# Side-chain edits in an antibody Fv designed against a Ferroglobus insertion element protein

The target was an insertion element protein from Ferroglobus, with the sequence: MMCPHCKSIKTVKMGCYHTKSGERRQRYKCKNCGRTFVLNPIKPRNYPEEFKEMVVKAVVREGVGVRQASRIFKLSPNTVTAWVREFSKKRPEK

The starting Fv, numbered sequentially along its heavy chain (HC) and light chain (LC), was: VH: QVQLQESGPGLVKPSETLSLTCTVSGGSMSGFNYSWIRQPPGKGLEWIGYISYIGYTKYNPSLRSRVTISVDTSKNQFSLKLSSVTAADTAVYYCARRSILDDLPPEERFIWGQGTMVTVSS VL: DIQMTQSPSSLSASVGDRVTITCQASQDIDDNLNWYQQKPGKAPKLLIYDADSLFTGVPSRFSGSGSGTDFTFTISSLQPEDIATYYCQQDFNGRTTFGLGTKVDIK

Computed backbone of the complex, before any changes:
């Protein structure tokens, strides 16, 4: 396993953690630079703005929970959370 | 620290409308759902409904025809109106806040008011 | 609508006993289940959220477990101050339903 920071192959597994959706992620520690990392972290994706709006609308307007929206729209819970937070920052309190 | 406080008349006549207000202090209303819950004397807790900070509502089906929940963010308040009350509507009424998101500290996700007793009597 | 079946409706136990209360949901609610304690004349107090997570400041003798439809609340060593009624509450999809409650008394 290659460290994304220093490109060393001297890495070891150091346990797992569970995301809020219950997904298990393997952690690694680089013995060369000492940093920790997760293999293939969740990456931003380019989604049509209309799709993002539909997901946010389901959560904010229709009361769909974050974990339920994740299942329905086949998105990570982190992606749903990020989009809802983005919406909340843009909307001034009336 | 965010606090919720119920207010309104403690006595309501039968057939009239019960009207309560919950005032949110110490924080913004943005990003939360706001609920009303009641408890008749000696009985269990009954969810009445909620309103989102942007005005979307859901109601308990058994009460839906008589319930209106509204929000006024300029006053940091949300309210309950329950029409055509009877003695069966005598209860302690609680307001509560729940975060739409799951990644906040629990003490920010879940907040209850202390409750207010409403008696329906002639 | 989601039905919550809570049992038992009441129990009596001695100080130091392990107490177990169960809730069953009529459909899969994942981990969207909370446990509340209520003492007479007081508002409900959240003890356990998301099925198994301890609320801030709640003693570690309280715990929860389960997912899906079957949930368990446990007091590992009952204390005199634990005399109360306990409620489960499903919190799935914005709608909410409470169990009927379990009254816990000391022998």

All structures and binding outcomes described here were predicted by computation, and none was measured.

## Round 1

For HC p.Tyr56Ala (CDR-H2), HC p.Asp102Tyr (CDR-H3) and LC p.Asp31Val (CDR-L1), the prediction was essentially no difference in binding. The edits removed two negative charges, took an aromatic ring from one loop and added one to another. Neither this variant nor the starting design could be placed reliably on the target, so contacts offered no explanation. The starting design remained the best design so far.

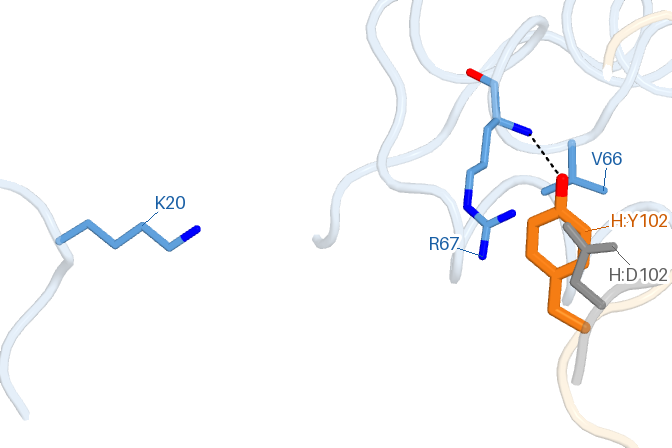
HC p.Asp102Tyr is shown with target Lys20, Val66 and Arg67, with the old side chain in gray, the new one in orange and target residues in blue. In every panel, a dashed line is a polar contact in that particular model; the discussion ignores those that don't recur across predictions.

## Round 2

The predicted effect of HC p.Asp103Glu and HC p.Leu104Arg on binding was unfavorable. In CDR-H3, an acidic side chain grew by one methylene group and its hydrophobic neighbor became positively charged. Without a dependable model of the complex, the loss could not be traced to a contact, and both edits were dropped.

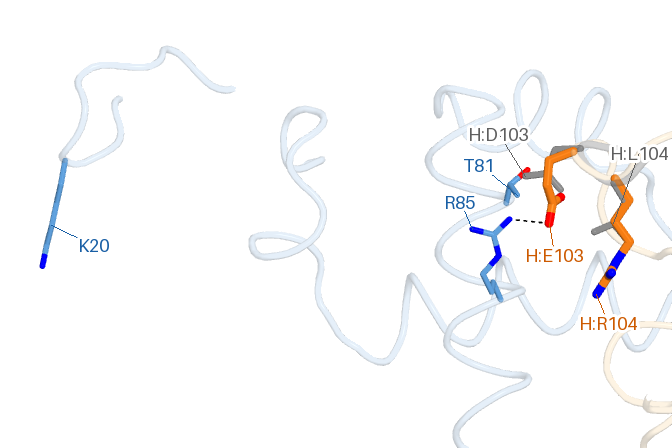
HC p.Asp103Glu and HC p.Leu104Arg are shown with target Lys20, Thr81 and Arg85.

## Round 3

This round paired HC p.Asp102Tyr with LC p.Asn93Lys in CDR-L3. Predicted affinity for the target was roughly maintained. Both edits shifted the net charge in the positive direction, but the binding orientation stayed uncertain and neither was kept.

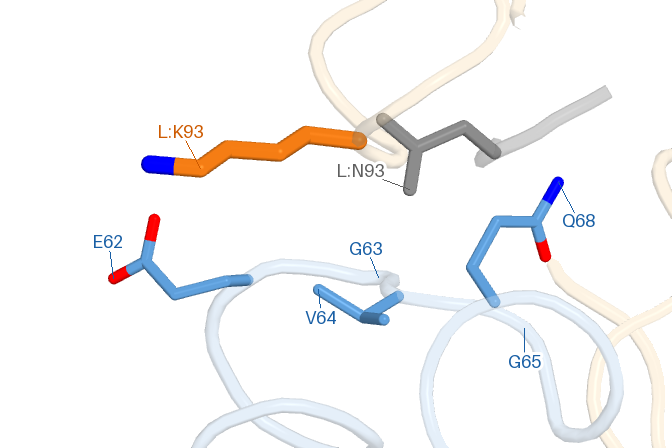
LC p.Asn93Lys is shown with target Glu62, Val64 and Gln68.

## Round 4

Next to the best design so far, the HC p.Tyr56Leu variant was predicted to bind worse. Leucine preserved hydrophobic character in CDR-H2 but lacked the ring and hydroxyl of tyrosine. Either might have mattered, although no contacts could be assigned and alanine had been tolerated alongside other edits in round 1. Tyrosine was retained.

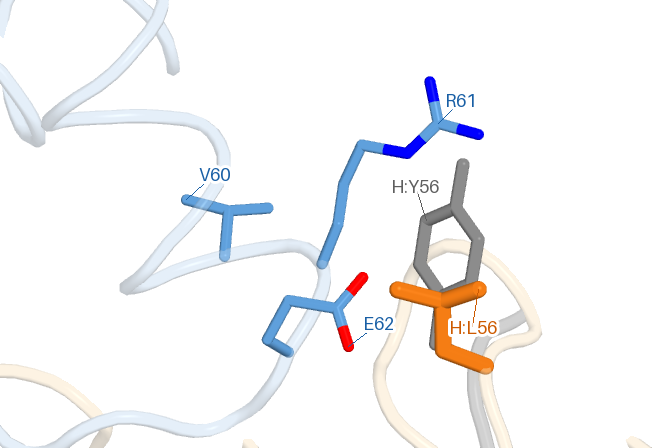
HC p.Tyr56Leu is shown with target Val60, Arg61 and Glu62.

## Round 5

For HC p.Ile100Leu with HC p.Asp102Tyr, the prediction was weaker binding. Within CDR-H3, the first edit moved the branch point of an aliphatic side chain and the second replaced a carboxylate with a phenol. The modelled complex was too uncertain to reveal a cause, and the pair was discarded.

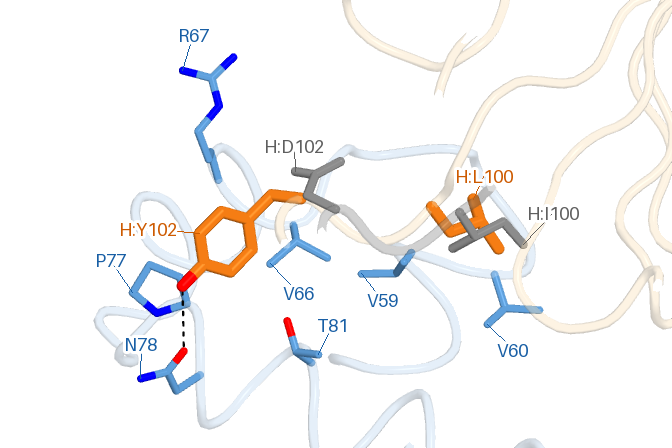
HC p.Ile100Leu and HC p.Asp102Tyr are shown with target Val60, Val66, Arg67 and Thr81.

## Round 6

The computed effect of HC p.Ser30Asn (CDR-H1) and HC p.Ser52Asn (CDR-H2) on binding was negligible. Exchanging two small hydroxyl side chains for larger amides kept both sites polar and left the position of the Fv unresolved. Neither edit was carried forward.

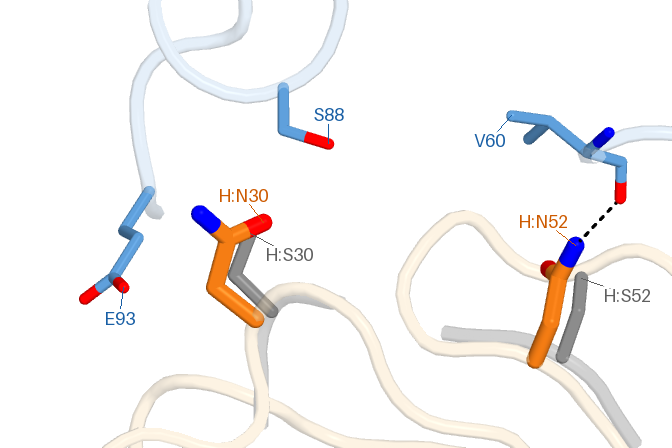
HC p.Ser30Asn and HC p.Ser52Asn are shown with target Val60, Ser88 and Glu93.

## Round 7

HC p.Asp103Leu was introduced alone. Predicted affinity worsened, and the edit was rejected. This suggested that the CDR-H3 position suited a short acid better than a hydrophobic group, although no trustworthy pose identified a partner for it.

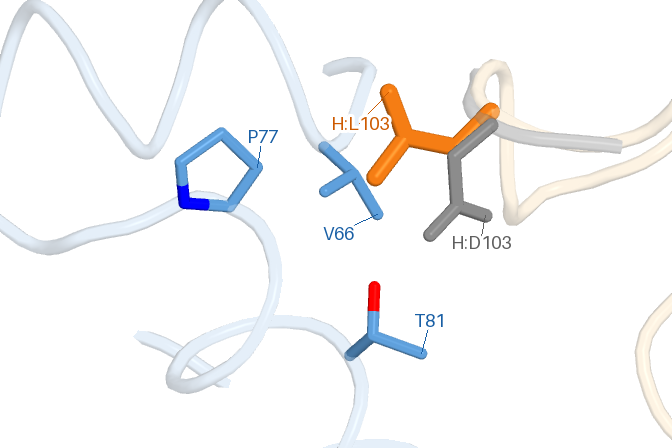
HC p.Asp103Leu is shown with target Val66, Pro77 and Thr81, with the old binder superimposed on the new pose.

## Round 8

Compared with the best design so far, the variant carrying HC p.Ile54Glu and LC p.Asn32Trp was expected to bind less well. It placed a long acid in CDR-H2 and a bulky indole in CDR-L1. Their contributions could not be separated or tied to contacts, and both were set aside.

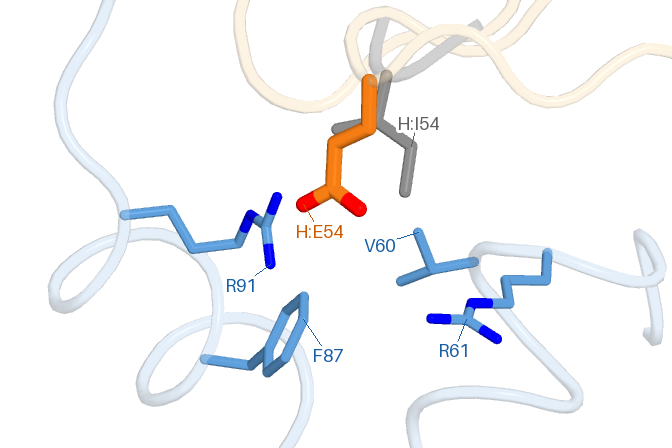
HC p.Ile54Glu is shown with target Val60, Arg61, Phe87 and Arg91.

## Round 9

For HC p.Tyr53His, HC p.Tyr56Asp and LC p.Asn93Val, the prediction was poorer binding. CDR-H2 lost two tyrosines while CDR-L3 gained a small hydrophobic residue. Reduced aromatic surface was a possible cause, but there was no reliable interface against which to check it. None of the edits was kept.

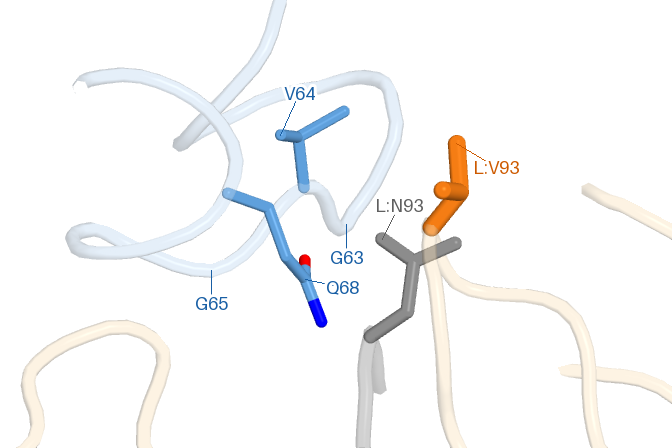
LC p.Asn93Val is shown with target Gly63, Val64, Gly65 and Gln68.

## Round 10

HC p.Ser28Thr (CDR-H1) and LC p.Phe92Leu (CDR-L3) had no appreciable effect on predicted binding. Unlike the starting design, this variant could be placed on the target: HC Thr28 hydrogen-bonded to target Glu93, and LC Leu92 grazed target Gln68. These contacts brought no evident advantage, so the starting design was retained.

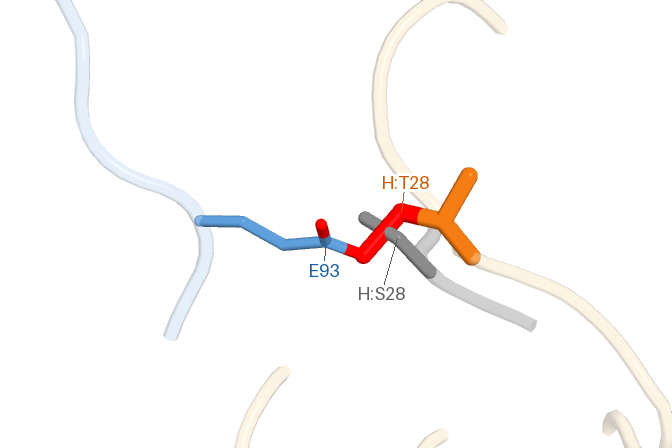
HC p.Ser28Thr is shown with target Glu93.

## Round 11

This round combined HC p.Tyr53Asn, HC p.Ile100Met and LC p.Asn32Glu. Computed affinity fell. The edits removed a ring from CDR-H2, made a CDR-H3 side chain more flexible and added an acid to CDR-L1. No well-defined complex emerged to explain the decline, and all were dropped.

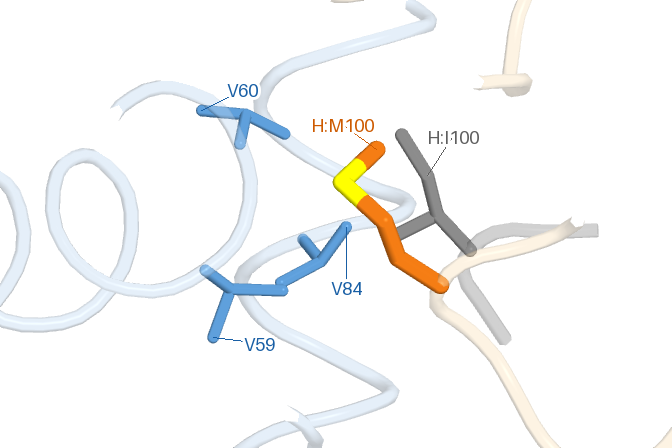
HC p.Ile100Met is shown with target Val59, Val60 and Val84.

## Round 12

Next to the best design so far, the variant with HC p.Ser99Tyr (CDR-H3) and LC p.Asn93Tyr (CDR-L3) was predicted to bind better. Where the starting design had lacked a defined pose, LC Tyr93 now lay against Val64 in a target loop, and HC Tyr99 lightly brushed target Arg85.

A broad ring can cover an exposed valine more fully than asparagine can, which may have helped to settle the complex. Neither edit was tested alone, however, and both were carried forward.

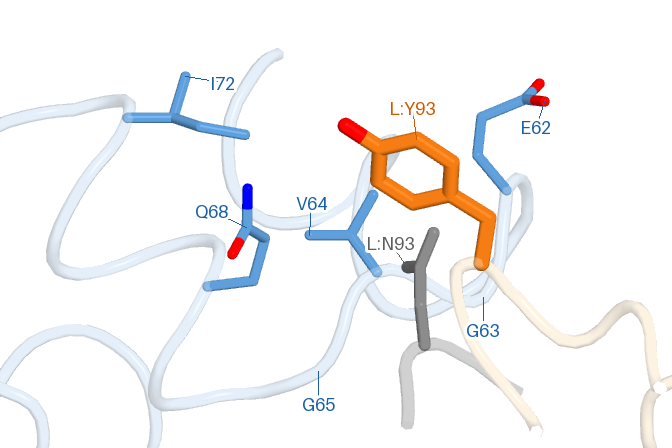
LC p.Asn93Tyr is shown with target Glu62, Val64, Gln68 and Ile72.

## Round 13

For HC p.Phe32Tyr (CDR-H1), HC p.Ile54Asp (CDR-H2) and LC p.Asp91Glu (CDR-L3), the prediction was stronger binding. HC Ile54 had rested against target Val60 and Arg91, whereas the aspartate lay against target Arg61 and formed a salt bridge with it. The other edited positions made no persistent target contact before or after.

Nearby, HC Ser52 gained packing against target Val60, and HC Tyr53 against target Phe87 and Ser88, while a backbone hydrogen bond between LC Gly94 and target Gly63 disappeared. Charge pairing and a closer fit of CDR-H2 plausibly contributed, but the gain belonged to the three edits together, and all were kept.

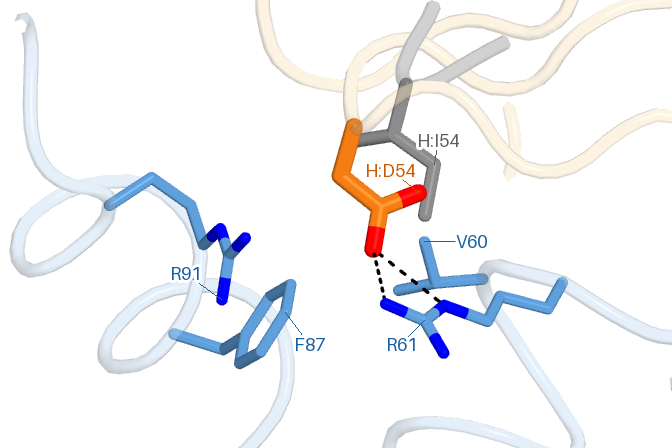
HC p.Ile54Asp is shown with target Val60, Arg61, Phe87 and Arg91.

## Round 14

The modelled effect of HC p.Ser30Pro and HC p.Asp54Glu on binding was unfavorable. Proline lost the marginal contact that HC Ser30 had made with target Ser88. Glutamate kept the salt bridge to target Arg61, added one to Arg91 and shifted its packing from Arg61 to Val60. LC Asp50 also paired with target Arg67, and LC Gly94 regained its backbone bond.

However, HC Ser52 and HC Tyr53 both lost their packing with target Val60, and the tyrosine also left target Phe87. The longer acid or the rigid proline may have displaced CDR-H2 at a cost that extra salt bridges did not repay. Both edits were rejected.

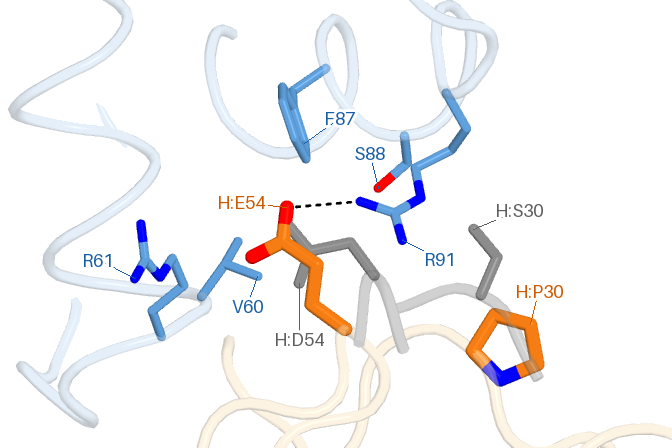
HC p.Ser30Pro and HC p.Asp54Glu are shown with target Val60, Arg61, Ser88 and Arg91.

## Round 15

HC p.Ser52Gly and HC p.Leu101His were introduced together. Predicted affinity worsened sharply. HC Ser52 had contacted target Val60, and HC Leu101 in CDR-H3 had nestled among Val66, Thr81 and Val84 on the target's helices. The variant could no longer be positioned with confidence.

Polar histidine probably suited that largely nonpolar patch poorly, while glycine removed a contacting side chain and may have loosened CDR-H2. Either could have caused the loss, and neither was kept.

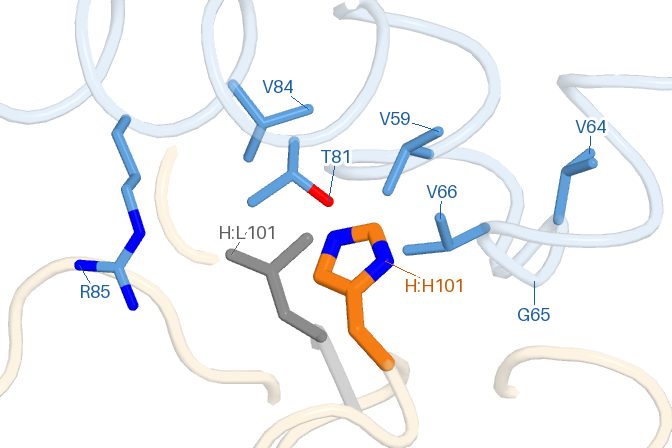
HC p.Leu101His is shown with target Val66, Thr81 and Val84, with the variant superimposed on the earlier design's pose.

## Round 16

Relative to the best design so far, the HC p.Lys58Phe variant was predicted to bind more weakly. The CDR-H2 lysine had engaged target Glu62 through packing, a salt bridge and a hydrogen bond to its backbone. Phenylalanine preserved only the packing, and HC Tyr56 also lost its hydrogen bond and packing with that glutamate.

The LC Gly94 backbone bond returned but did not compensate. This isolated edit implied that target Glu62 favored a positively charged hydrogen-bond donor, and lysine was retained.

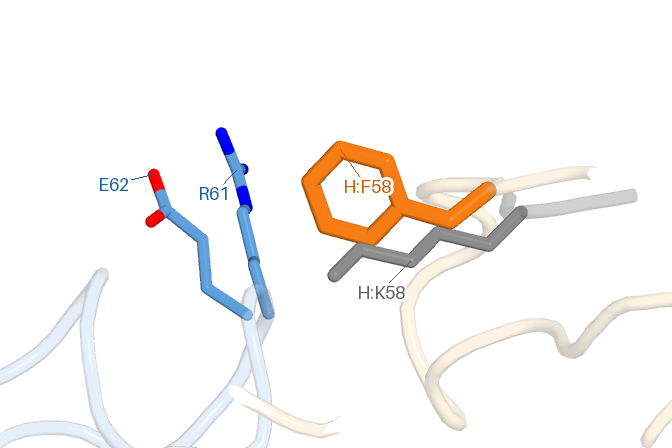
HC p.Lys58Phe is shown with target Arg61 and Glu62.

## Round 17

For HC p.Tyr50Leu (CDR-H2) with LC p.Tyr93Ile, the prediction was worse binding. HC Tyr50 had hydrogen-bonded to the backbone of target Arg61, whereas leucine, which has no hydroxyl, made no lasting contact. LC Tyr93 had covered target Val64 and Gln68, but isoleucine only skimmed target Glu62. Both aliphatic replacements seemed to lack the reach of tyrosine, though their separate costs were unknown. The tyrosines stayed.

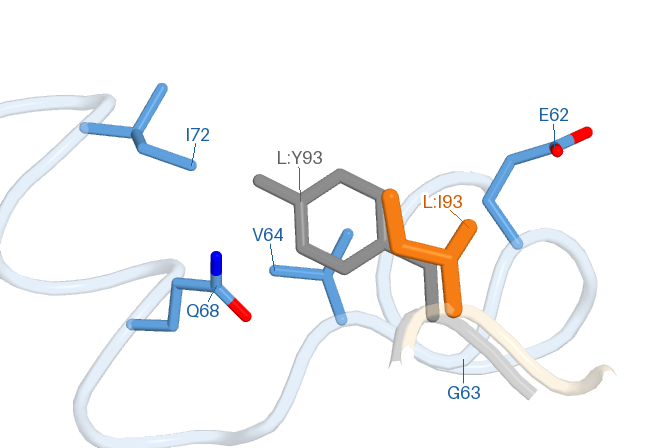
LC p.Tyr93Ile is shown with target Glu62, Val64 and Gln68.

## Round 18

The predicted effect of HC p.Gly31Leu on binding was strongly favorable. The CDR-H1 glycine had scarcely reached target Ser88, whereas leucine lay against both Arg85 and Ser88, about one helical turn apart. HC Leu101 also gained packing with target Arg85, although HC Tyr53 lost a hydrogen bond to target Ser88. Leucine probably filled vacant space beside the helix, where the aliphatic stem of arginine could offer a nonpolar surface. The edit was kept.

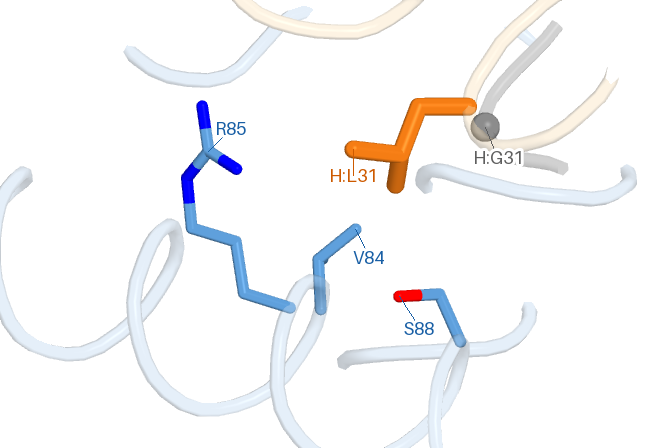
HC p.Gly31Leu is shown with target Val84, Arg85 and Ser88.

## The resulting design and the target's preferences

The best design overall came from round 18 and carried HC p.Gly31Leu, p.Phe32Tyr, p.Ile54Asp and p.Ser99Tyr, together with LC p.Asp91Glu and p.Asn93Tyr. It had a confidently modelled interface and was predicted to bind far better than the starting design.

Its sequence was: VH: QVQLQESGPGLVKPSETLSLTCTVSGGSMSLYNYSWIRQPPGKGLEWIGYISYDGYTKYNPSLRSRVTISVDTSKNQFSLKLSSVTAADTAVYYCARRYILDDLPPEERFIWGQGTMVTVSS VL: DIQMTQSPSSLSASVGDRVTITCQASQDIDDNLNWYQQKPGKAPKLLIYDADSLFTGVPSRFSGSGSGTDFTFTISSLQPEDIATYYCQQEFYGRTTFGLGTKVDIK

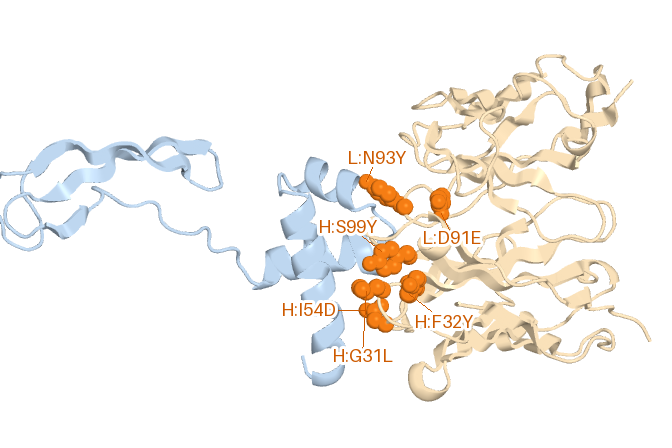
The whole final complex is shown with the target in pale blue, the binder in pale orange and side chains that differ from the start as orange spheres.

The predictions favored nonpolar packing against the target's helices. HC Leu31 covered target Arg85 and Ser88, HC Ile100 met target Val60 and Val84, and HC Leu101 lay against target Val66, Thr81, Val84 and Arg85. The small HC Ser52 and aromatic HC Tyr53 shared target Val60, while the ring of LC Tyr93 spanned target Val64 and Gln68.

Around this packing, the models favored complementary charges and tyrosine hydrogen bonds. HC Asp54, HC Asp103, LC Asp30 and LC Asp31 paired with target Arg61, Arg85, Arg71 and Arg67, respectively. HC Lys58 and HC Tyr56 held target Glu62, HC Tyr50 bonded to the backbone of target Arg61, and HC Tyr99 to target Arg85.

Single edits gave the clearest support to HC Leu31, Tyr56, Lys58 and Asp103. The predictions argued against replacing those charged residues with hydrophobic ones. On the less direct evidence of combined edits, they also disfavored a polar residue at HC position 101, smaller replacements for the contacting tyrosines, and extra salt bridges gained at the expense of CDR-H2 packing.